User: I have a nanobody modelled against a GIY-YIG domain-containing protein from a Dehalococcoidia bacterium.
Target sequence: MAKLRDTWLYELKDSNRIVYLGISNDPDDRVIQHRNAGKRFTHANVKSVALTRESAERREKEEIQRYQRQHGGRSPKYNRAKTY
Starting nanobody: EVQLVESGGGLVQPGGSLRLSCAASGVTFSNNVMGWFRQAPGKGREFVATHRLKGNTARTNYADSVKGRFTISRDNAGNSVYLQMNSLRAEDTAVYYCLFEGSSGGIYREYIAYWGQGTQVTVSS

Backbone model:
Amino acid sequence: MAKLRDTWLYELKDSNRIVYLGISNDPDDRVIQHRNAGKRFTHANVKSVALTRESAERREKEEIQRYQRQHGGRSPKYNRAKTY
Amino acid sequence: EVQLVESGGGLVQPGGSLRLSCAASGVTFSNNVMGWFRQAPGKGREFVATHRLKGNTARTNYADSVKGRFTISRDNAGNSVYLQMNSLRAEDTAVYYCLFEGSSGGIYREYIAYWGQGTQVTVSS
């Protein structure tokens, strides 16, 4: 199962701002979990095809680093604290 | 465009009951979540209950503060969501907002949230 492609990169957005970047094997459910936990966002997008867990973890790190380069080193709003 | 119409709010004594309704029109998403969030004066909007519809499968979730007292349900067509609120307490006083969150199909799914204008629930003696 190490090569199973069951993980997607996704983002949460508040209007035009990315407020969270993450990975999940069930984005449908994870997006609702974020909203129920009190995160505020207007919409969310899946940003990848299905990836292996390892590839998705690399993409997540790369996308957060890209965001940081564009925003003075800061992470997206909901990536700055504990991940849950 | 999705439009949401809430109804059923009002003034009720502690221990009473109310039933909230939310009707969605303009629905274009087959997989969706409908539910209720509430906002008391001076506080943030908080989760109350959600009902996820995916094909013939349904999942409900409740905030701990309302479990056993509130029940979320849908009509057979799935276009309306209801919140039966029993054993109401003063701390349930809030504006209750209906949520519709649809997801597109395909490889790059998009999840879009729509909110109603809210209905006031006041629990007071």
What is this target, and where does the binder sit?

Model: GIY-YIG domains are best known from enzymes that cut DNA, and the sequence here may be one domain of a longer protein. The modelled site combines a helix running from P27 to N36, a strand from T42 to V46, and the loop residues R40, F41, K47, S48 and V49. The helix offers acids (D28, D29) beside greasy V31 and I32, then basic R35.

In the nanobody, CDR2 residues R52, K54 and R59 form salt bridges with those aspartates, and T50 hydrogen-bonds to the target's N36. V33 in CDR1 rests against I32. CDR3 does most of the rest: E101 pairs with R35, R109 with D28, Y108 covers K47 and S48, and Y111 sits over P27, D28, V31, A44 and V46. The backbones of R109 and Y111 also bond to the target strand. Residues are numbered by plain position in each chain, not by an antibody scheme.

Everything here, structures and outcomes alike, is a computer prediction that no experiment has tested.

User: Start with E to K at position 110, in CDR3. E110 only grazes the target's H43, A44 and N45. Does this mutation improve complementarity at the interface?

Model: Yes, predicted binding improves, so K110 joins the baseline. The lysine now lies against the target's H43. A plausible reason is its longer side chain, which gives H43 more to rest against.

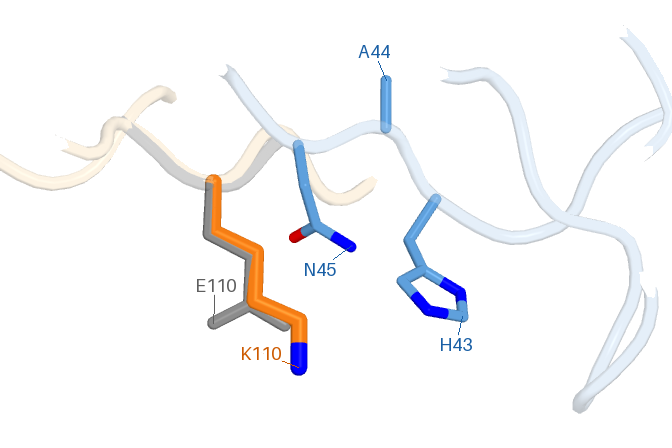
E110K in CDR3, with the old side chain in gray, the new one in orange and the target's H43, A44 and N45 in blue. Dashes in these pictures mark polar contacts in a single prediction; the description keeps to bonds found in a majority of the models.

User: Next, three mutations together: K to A at position 54, K to P at 110 and I to W at 112. K54 pairs with the target's D26 and D28, K110 lies against H43, and I112 is just within reach of T42. Tighter, looser or same binding?

Model: Much looser, by prediction, and the baseline stays. The model no longer places the binder reliably, so there are no new contacts to interpret. A54 removes a positive charge that faced acids, and proline is a stiff residue to put in a strand-pairing loop. Either could hurt, but the trial can't separate them from I112W.

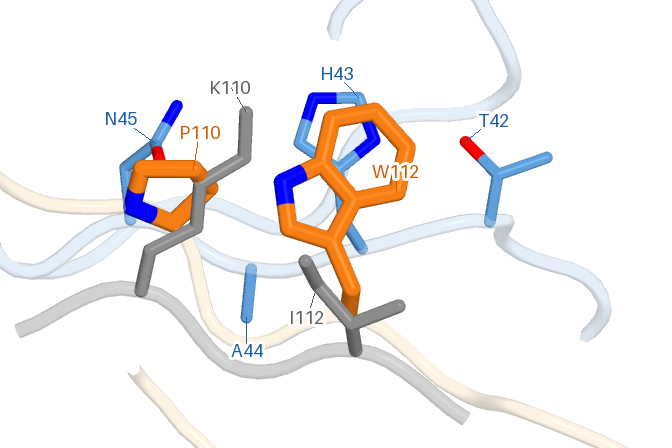
K110P and I112W in CDR3, beside the target's T42, H43, A44 and N45.

User: What about Y to S at position 108? The tyrosine covers the target's K47 and S48. Is binding better after it, or not?

Model: Not better; it's predicted to be worse, and Y108 stays. S108 makes no lasting contact with the target, and neighbouring I107 also lets go of V49. Serine is probably just too small to replace the ring's contact with this loop.

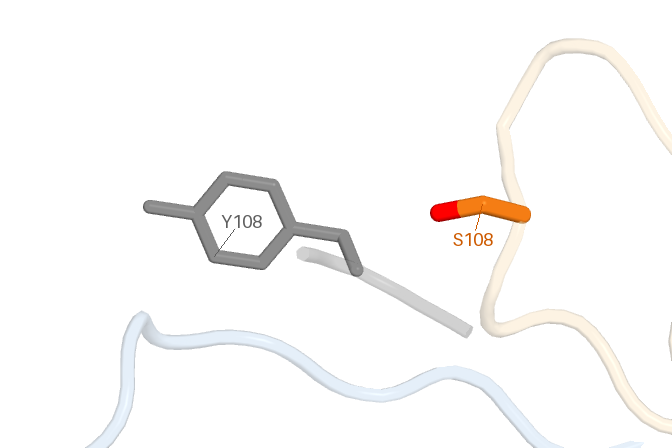
Y108S, with the old binder laid onto the new pose; no target residue is close enough to be drawn.

User: Now V to D at position 33, K to E at 54 and R to H at 59. V33 touches the target's I32, K54 pairs with D26 and D28, and R59 pairs with D29. Does this variant retain less affinity for the target than the baseline?

Model: Yes, far less is expected, and none of the three is kept. Again the predicted pose is too uncertain to read contacts from. The likely trouble is charge: two new acids arrive near the target's own aspartates, while two basic residues leave.

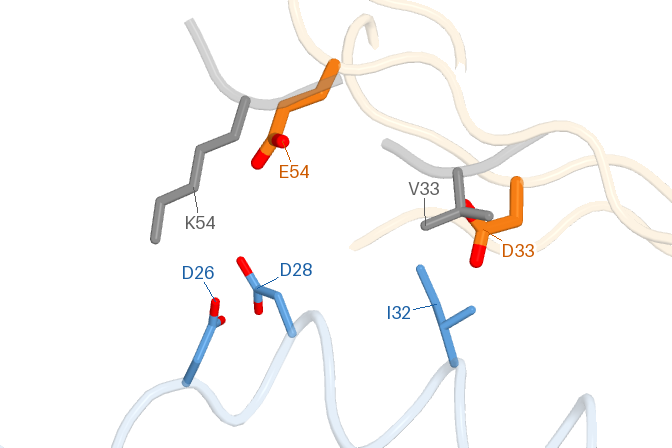
V33D in CDR1 and K54E in CDR2, near the target's D26, D28 and I32.

User: Take R to K at position 52, R to L at 59 and Y to L at 108. R52 pairs with the target's D26 and D29, R59 pairs with D29, and Y108 covers K47 and S48. How does the set change affinity for the target?

Model: It probably lowers it, so the baseline is unchanged. K52 keeps D29 but loses D26, L59 touches nothing steadily, and L108 reaches only S48. T50 also loses its hydrogen bond to N36, though E101 gains a contact with I32. Leucine can't carry the charge that R59 supplied, which may be part of the cost, but the three changes aren't separated.

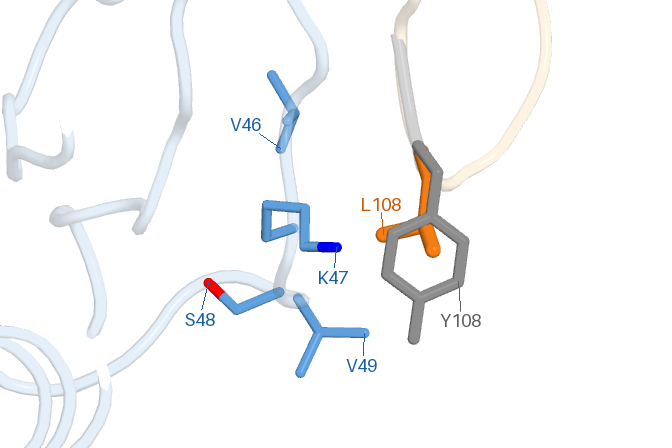
Y108L in CDR3, beside the target's V46, K47, S48 and V49.

User: Y to F at position 111, then. This tyrosine touches the target's P27, D28, V31, A44 and V46, and hydrogen-bonds to D28, both side chain and backbone. Does removing its hydroxyl improve complementarity?

Model: No, binding is predicted to worsen, and Y111 stays. F111 keeps all the ring's contacts and its own backbone bond to A44, but the hydrogen bonds to D28 are gone. K54 loses its salt bridge with D28 as well. Losing polar contacts with an acid is the likely cost.

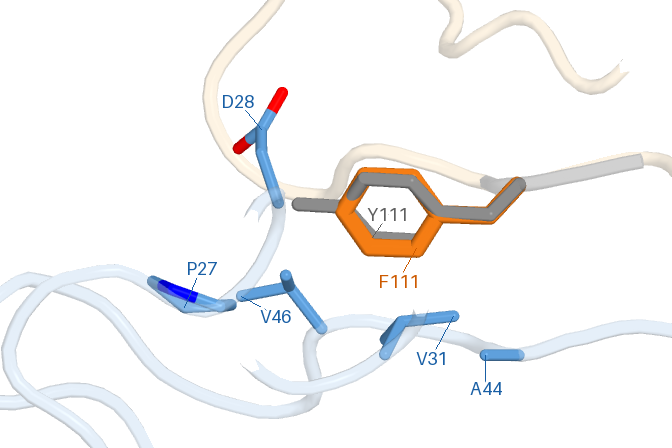
Y111F in CDR3, over the target's P27, D28, V31, A44 and V46.

User: And the same swap, Y to F, at position 108, where the ring covers the target's K47 and S48? Give me a verdict: tighter, looser or same?

Model: About the same, by prediction, so the baseline keeps Y108. F108 still covers K47 and S48. The tyrosine's hydroxyl had no listed hydrogen bond to lose, so the ring is probably what counts here.

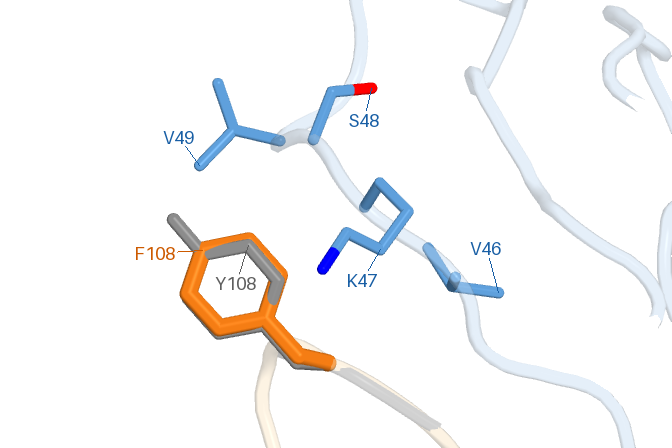
Y108F in CDR3, facing the target's V46, K47, S48 and V49.

User: Here is another trio: V to A at position 33, R to I at 109 and Y to D at 111. V33 touches the target's I32. R109 pairs with D28 and bonds backbone to backbone with V46. Y111 spans D28, V31 and A44, among others. Is binding better, or not?

Model: It's predicted to be far worse, and all three are dropped. No trustworthy pose comes out, so the new contacts are unknown. The set removes a positive charge and a large ring and adds an acid near D28, which is a plausible recipe for repulsion. No single mutation can be blamed.

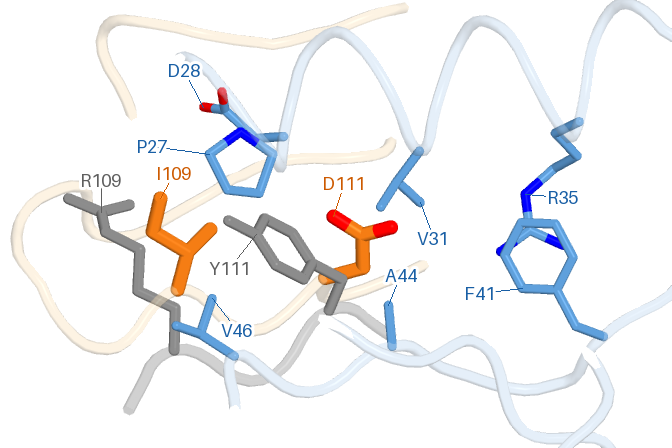
R109I and Y111D in CDR3, among the target's P27, D28, V31, R35, F41, A44 and V46.

User: R to S at position 52 removes a side chain that pairs with the target's D26 and D29. Does this variant retain less affinity than the baseline?

Model: No, it's predicted to retain about the same, and R52 stays in the baseline. That is surprising, because S52 has no steady contact with the target at all. The contacts don't explain why the loss costs so little; they only suggest that this arginine matters less than its salt bridges imply.

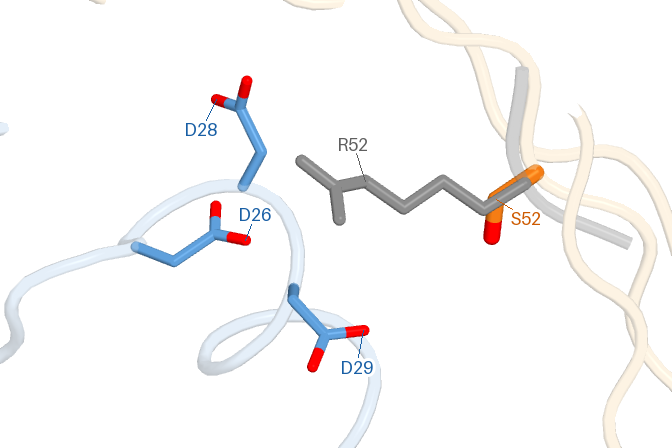
R52S in CDR2, near the target's D26, D28 and D29.

User: Suppose S to T at position 30 and L to I at 53 accompany Y to F at 108. S30 and L53 have no steady target contact, while Y108 covers the target's K47 and S48. How does that change affinity?

Model: It probably leaves it unchanged, and the baseline stands. T30 and I53 remain out of contact, F108 covers the same two residues, and E101 gains a touch on I32. Small changes away from the target would be expected to do little.

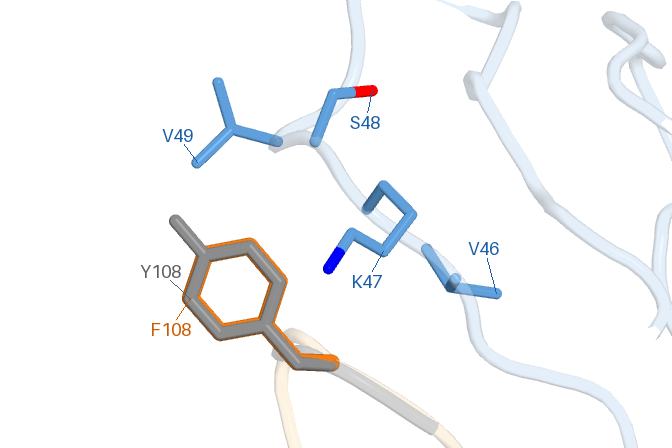
Y108F in CDR3, here made together with S30T and L53I, beside the target's V46, K47, S48 and V49.

User: Something bulkier: V to Y at position 33, E to W at 101 and Y to M at 108. V33 touches the target's I32, E101 pairs with R35, and Y108 covers K47 and S48. Does the set improve complementarity?

Model: No, binding is predicted to worsen greatly, and the baseline is kept. Yet W101 touches V31, I32, R35, F41 and H43, while Y33 and M108 hold their predecessors' contacts. What disappears is polar: E101's salt bridge with R35, T50's bond to N36 and K54's pairing with D28. More surface contact apparently doesn't repay those losses, though the mutations came together.

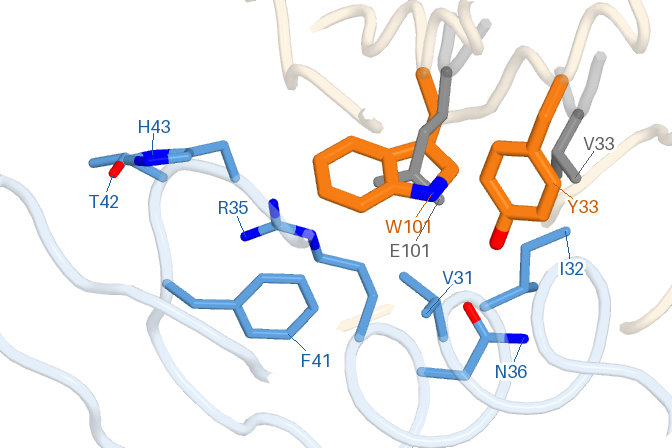
V33Y and E101W, near the target's V31, I32, R35, N36, F41, T42 and H43.

User: Then V to M at position 33, I to V at 107 and K to Y at 110. The old residues touch the target's I32, V49 and H43, in that order. Tighter, looser or same?

Model: Looser, by prediction, so nothing carries over. M33 and V107 still meet I32 and V49, but Y110 leaves H43 and merely skims A44 and N45. R52 shifts from D29 to I32, and W115 comes away from R35. The lost H43 contact may contribute, but the trial doesn't isolate it.

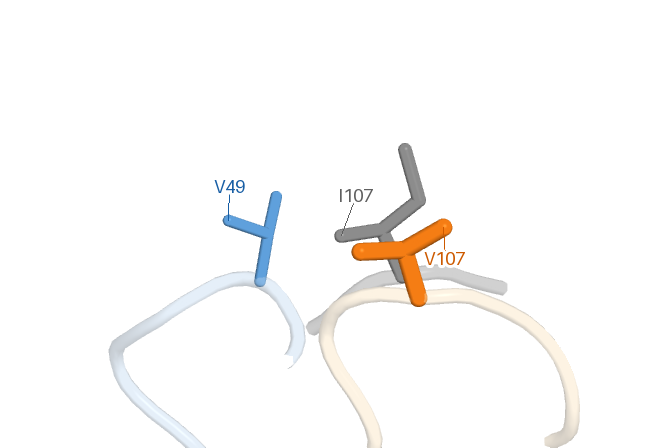
I107V in CDR3, beside the target's V49.

User: Now S to R at position 103, Y to F at 111 and I to T at 112. S103 barely meets the target's D28, Y111 has its ring contacts and its D28 hydrogen bonds, and I112 is near T42. Is binding better, or not?

Model: Better, yes, by prediction, and all three enter the baseline. R103 hydrogen-bonds to the backbone of D28 and lies against I32. F111 keeps D28, V31, A44 and V46 but gives up the hydrogen bonds, and T112 sits near T42 and H43. Y111F alone was predicted to hurt, so the gain must depend on the other two mutations or on the combination. A long, basic side chain beside an acid is a likely help.

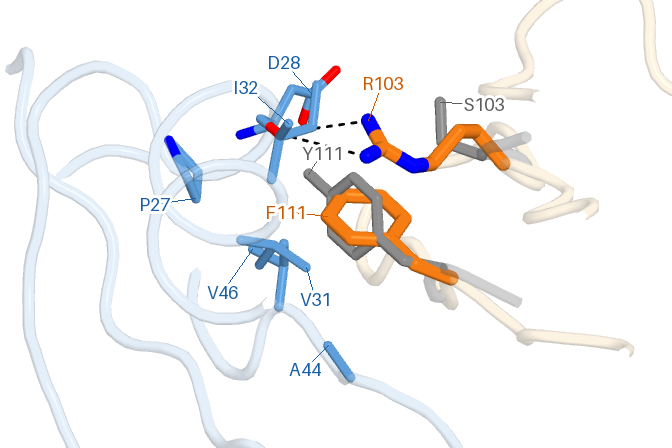
S103R and Y111F in CDR3, around the target's P27, D28, V31, I32, A44 and V46.

User: On that new baseline, try Y to E at position 108, where the tyrosine still covers the target's K47 and S48. Does the variant retain less affinity?

Model: Yes, it's predicted to retain less, and Y108 stays. E108 has no steady contact, even with basic K47 nearby. R103 and R109 both lose their bonds to D28, while R52 and K54 regain contacts with D29 and D26. A glutamate has no ring to cover the loop, which probably matters more than its charge.

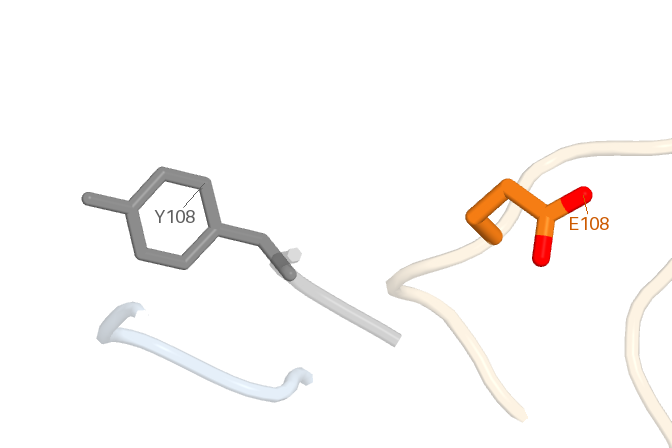
Y108E, with the old binder laid onto the new pose; no target residue is close enough to be drawn.

User: What about V to L at position 33, R to N at 103 and I to F at 107? V33 touches the target's I32, R103 holds the backbone of D28 and touches I32, and I107 brushes S48 and V49. How does affinity change?

Model: It probably falls a long way, so the baseline is unchanged. L33 still touches I32, and N103 still hydrogen-bonds to D28 but no longer reaches I32. F107 only skims V46 and S48, and both L99 and W115 lose R35. Asparagine is shorter and uncharged, a plausible part of the loss, but the other two changes can't be ruled out.

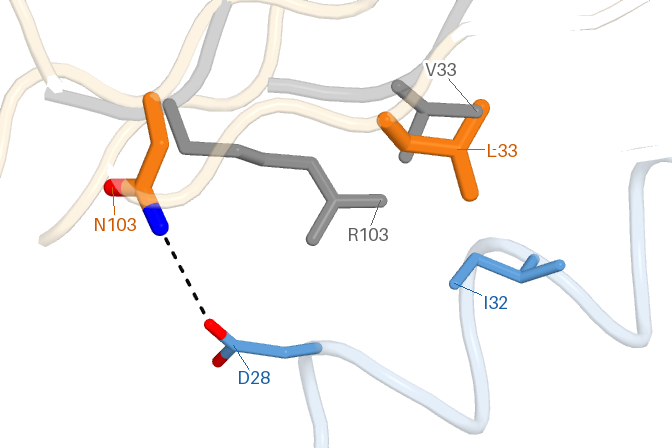
V33L in CDR1 and R103N in CDR3, near the target's D28 and I32.

User: Next, R to V at position 52, R to W at 103 and F back to Y at 111. R52 pairs with the target's D28 and D29 and touches I32, R103 holds D28's backbone, and F111 covers D28, V31, A44 and V46. Does complementarity improve?

Model: No, binding is predicted to worsen, and the baseline keeps R52, R103 and F111. V52 still touches I32, W103 bonds to D28 and rests on it, and Y111 regains a hydrogen bond to D28. K54 also pairs with D26. So the contacts look respectable and don't fully explain the result; two fewer positive charges near the aspartates may be part of it.

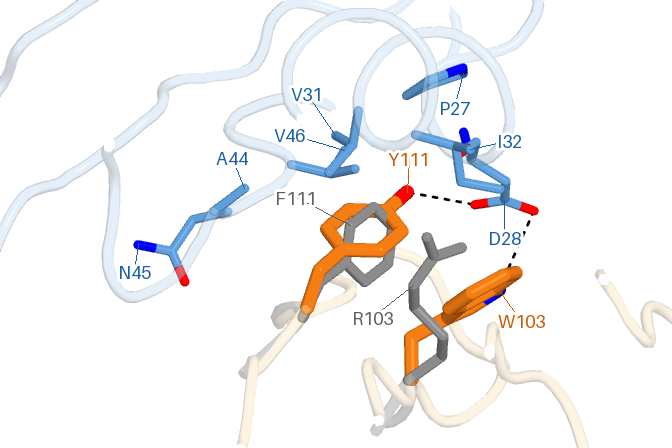
R103W and F111Y in CDR3, around the target's P27, D28, V31, I32, A44, N45 and V46.

User: Then R to Y at position 52, I to P at 107 and Y to F at 108. R52 pairs with the target's D28 and D29 and touches I32, I107 grazes S48 and V49, and Y108 covers K47 and S48. Your verdict?

Model: Tighter, by prediction, and all three join the baseline. Y52 gives up the salt bridges but stays on I32, P107 skims V46 and S48, and F108 covers V49 as well as K47 and S48. The wider contact of the ring at 108 may help, but Y108F was neutral on an earlier baseline, so the credit belongs to the set.

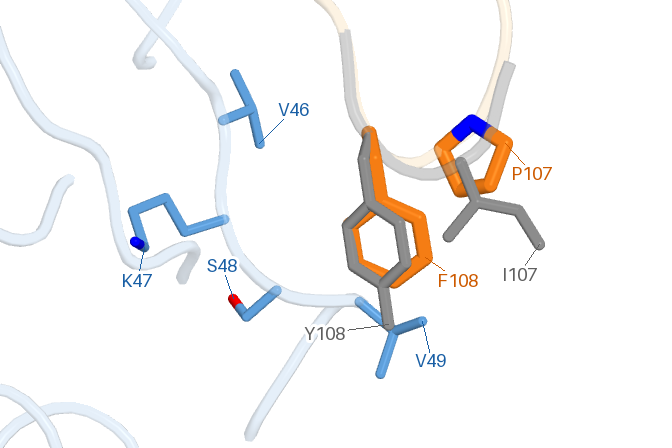
I107P and Y108F in CDR3, facing the target's V46, K47, S48 and V49.

User: From there, T to V at position 50, R to K at 109 and F to V at 111. T50 bonds to the target's N36, R109 pairs with D28 and bonds by its backbone to V46, and F111 covers D28, V31 and A44. Is binding better, or not?

Model: Not better; it's predicted to be far worse, and the baseline keeps T50, R109 and F111. The pose can't be trusted, so the new contacts stay unknown. Valine can't match T50's hydrogen bond or fill the space of F111's ring, and either could matter. Lysine keeps the charge at 109, so charge loss isn't the explanation there.

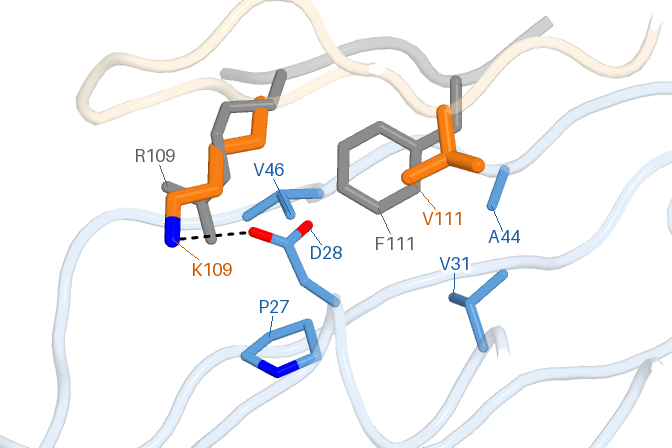
R109K and F111V in CDR3, beside the target's P27, D28, V31, A44 and V46.

User: So which design is the overall best?

Model: It's the baseline from the trial of R52Y, I107P and Y108F, which also carries E110K, S103R, Y111F and I112T. It is predicted to bind far better than the starting nanobody, with a confidently modelled interface.
Final design: EVQLVESGGGLVQPGGSLRLSCAASGVTFSNNVMGWFRQAPGKGREFVATHYLKGNTARTNYADSVKGRFTISRDNAGNSVYLQMNSLRAEDTAVYYCLFEGRSGGPFRKFTAYWGQGTQVTVSS

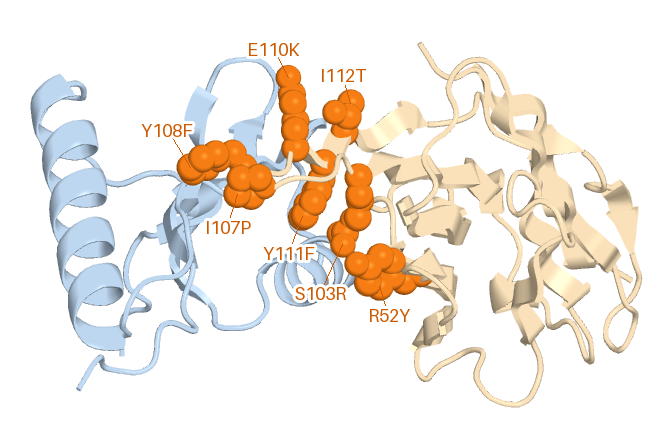
The whole final complex, with the target in pale blue, the binder in pale orange and the side chains that differ from the start as orange spheres.

User: What does this target want from a binder?

Model: The predictions favor positive charge facing the helix's aspartates. In the final model R59 pairs with D29, R109 pairs with D28, and R103 holds D28's backbone. Acids placed near there, as in V33D with K54E or in Y111D, appear only in sets that fare far worse. Not every basic residue is essential, though: R52 can become serine at no predicted cost, and tyrosine there belongs to a winning set.

At position 108 they favor an aromatic ring over K47 and S48. Phenylalanine serves as well as tyrosine, while serine and glutamate alone are both worse. Position 111 also seems to want a ring, over D28, V31 and A44; tyrosine beats phenylalanine in the one direct comparison, yet phenylalanine works in the final combination. At 110, lysine against H43 is the best choice seen, with proline and tyrosine appearing only in losing sets.

Keep E101 opposite R35, T50 opposite N36 and a small greasy V33 against I32. The evidence for these is weaker, since their replacements were only tried in groups, but every such group lost. Finally, don't judge a mutation by contact alone: the tryptophan at 101 touches more of the target, and its set is still predicted to bind far worse.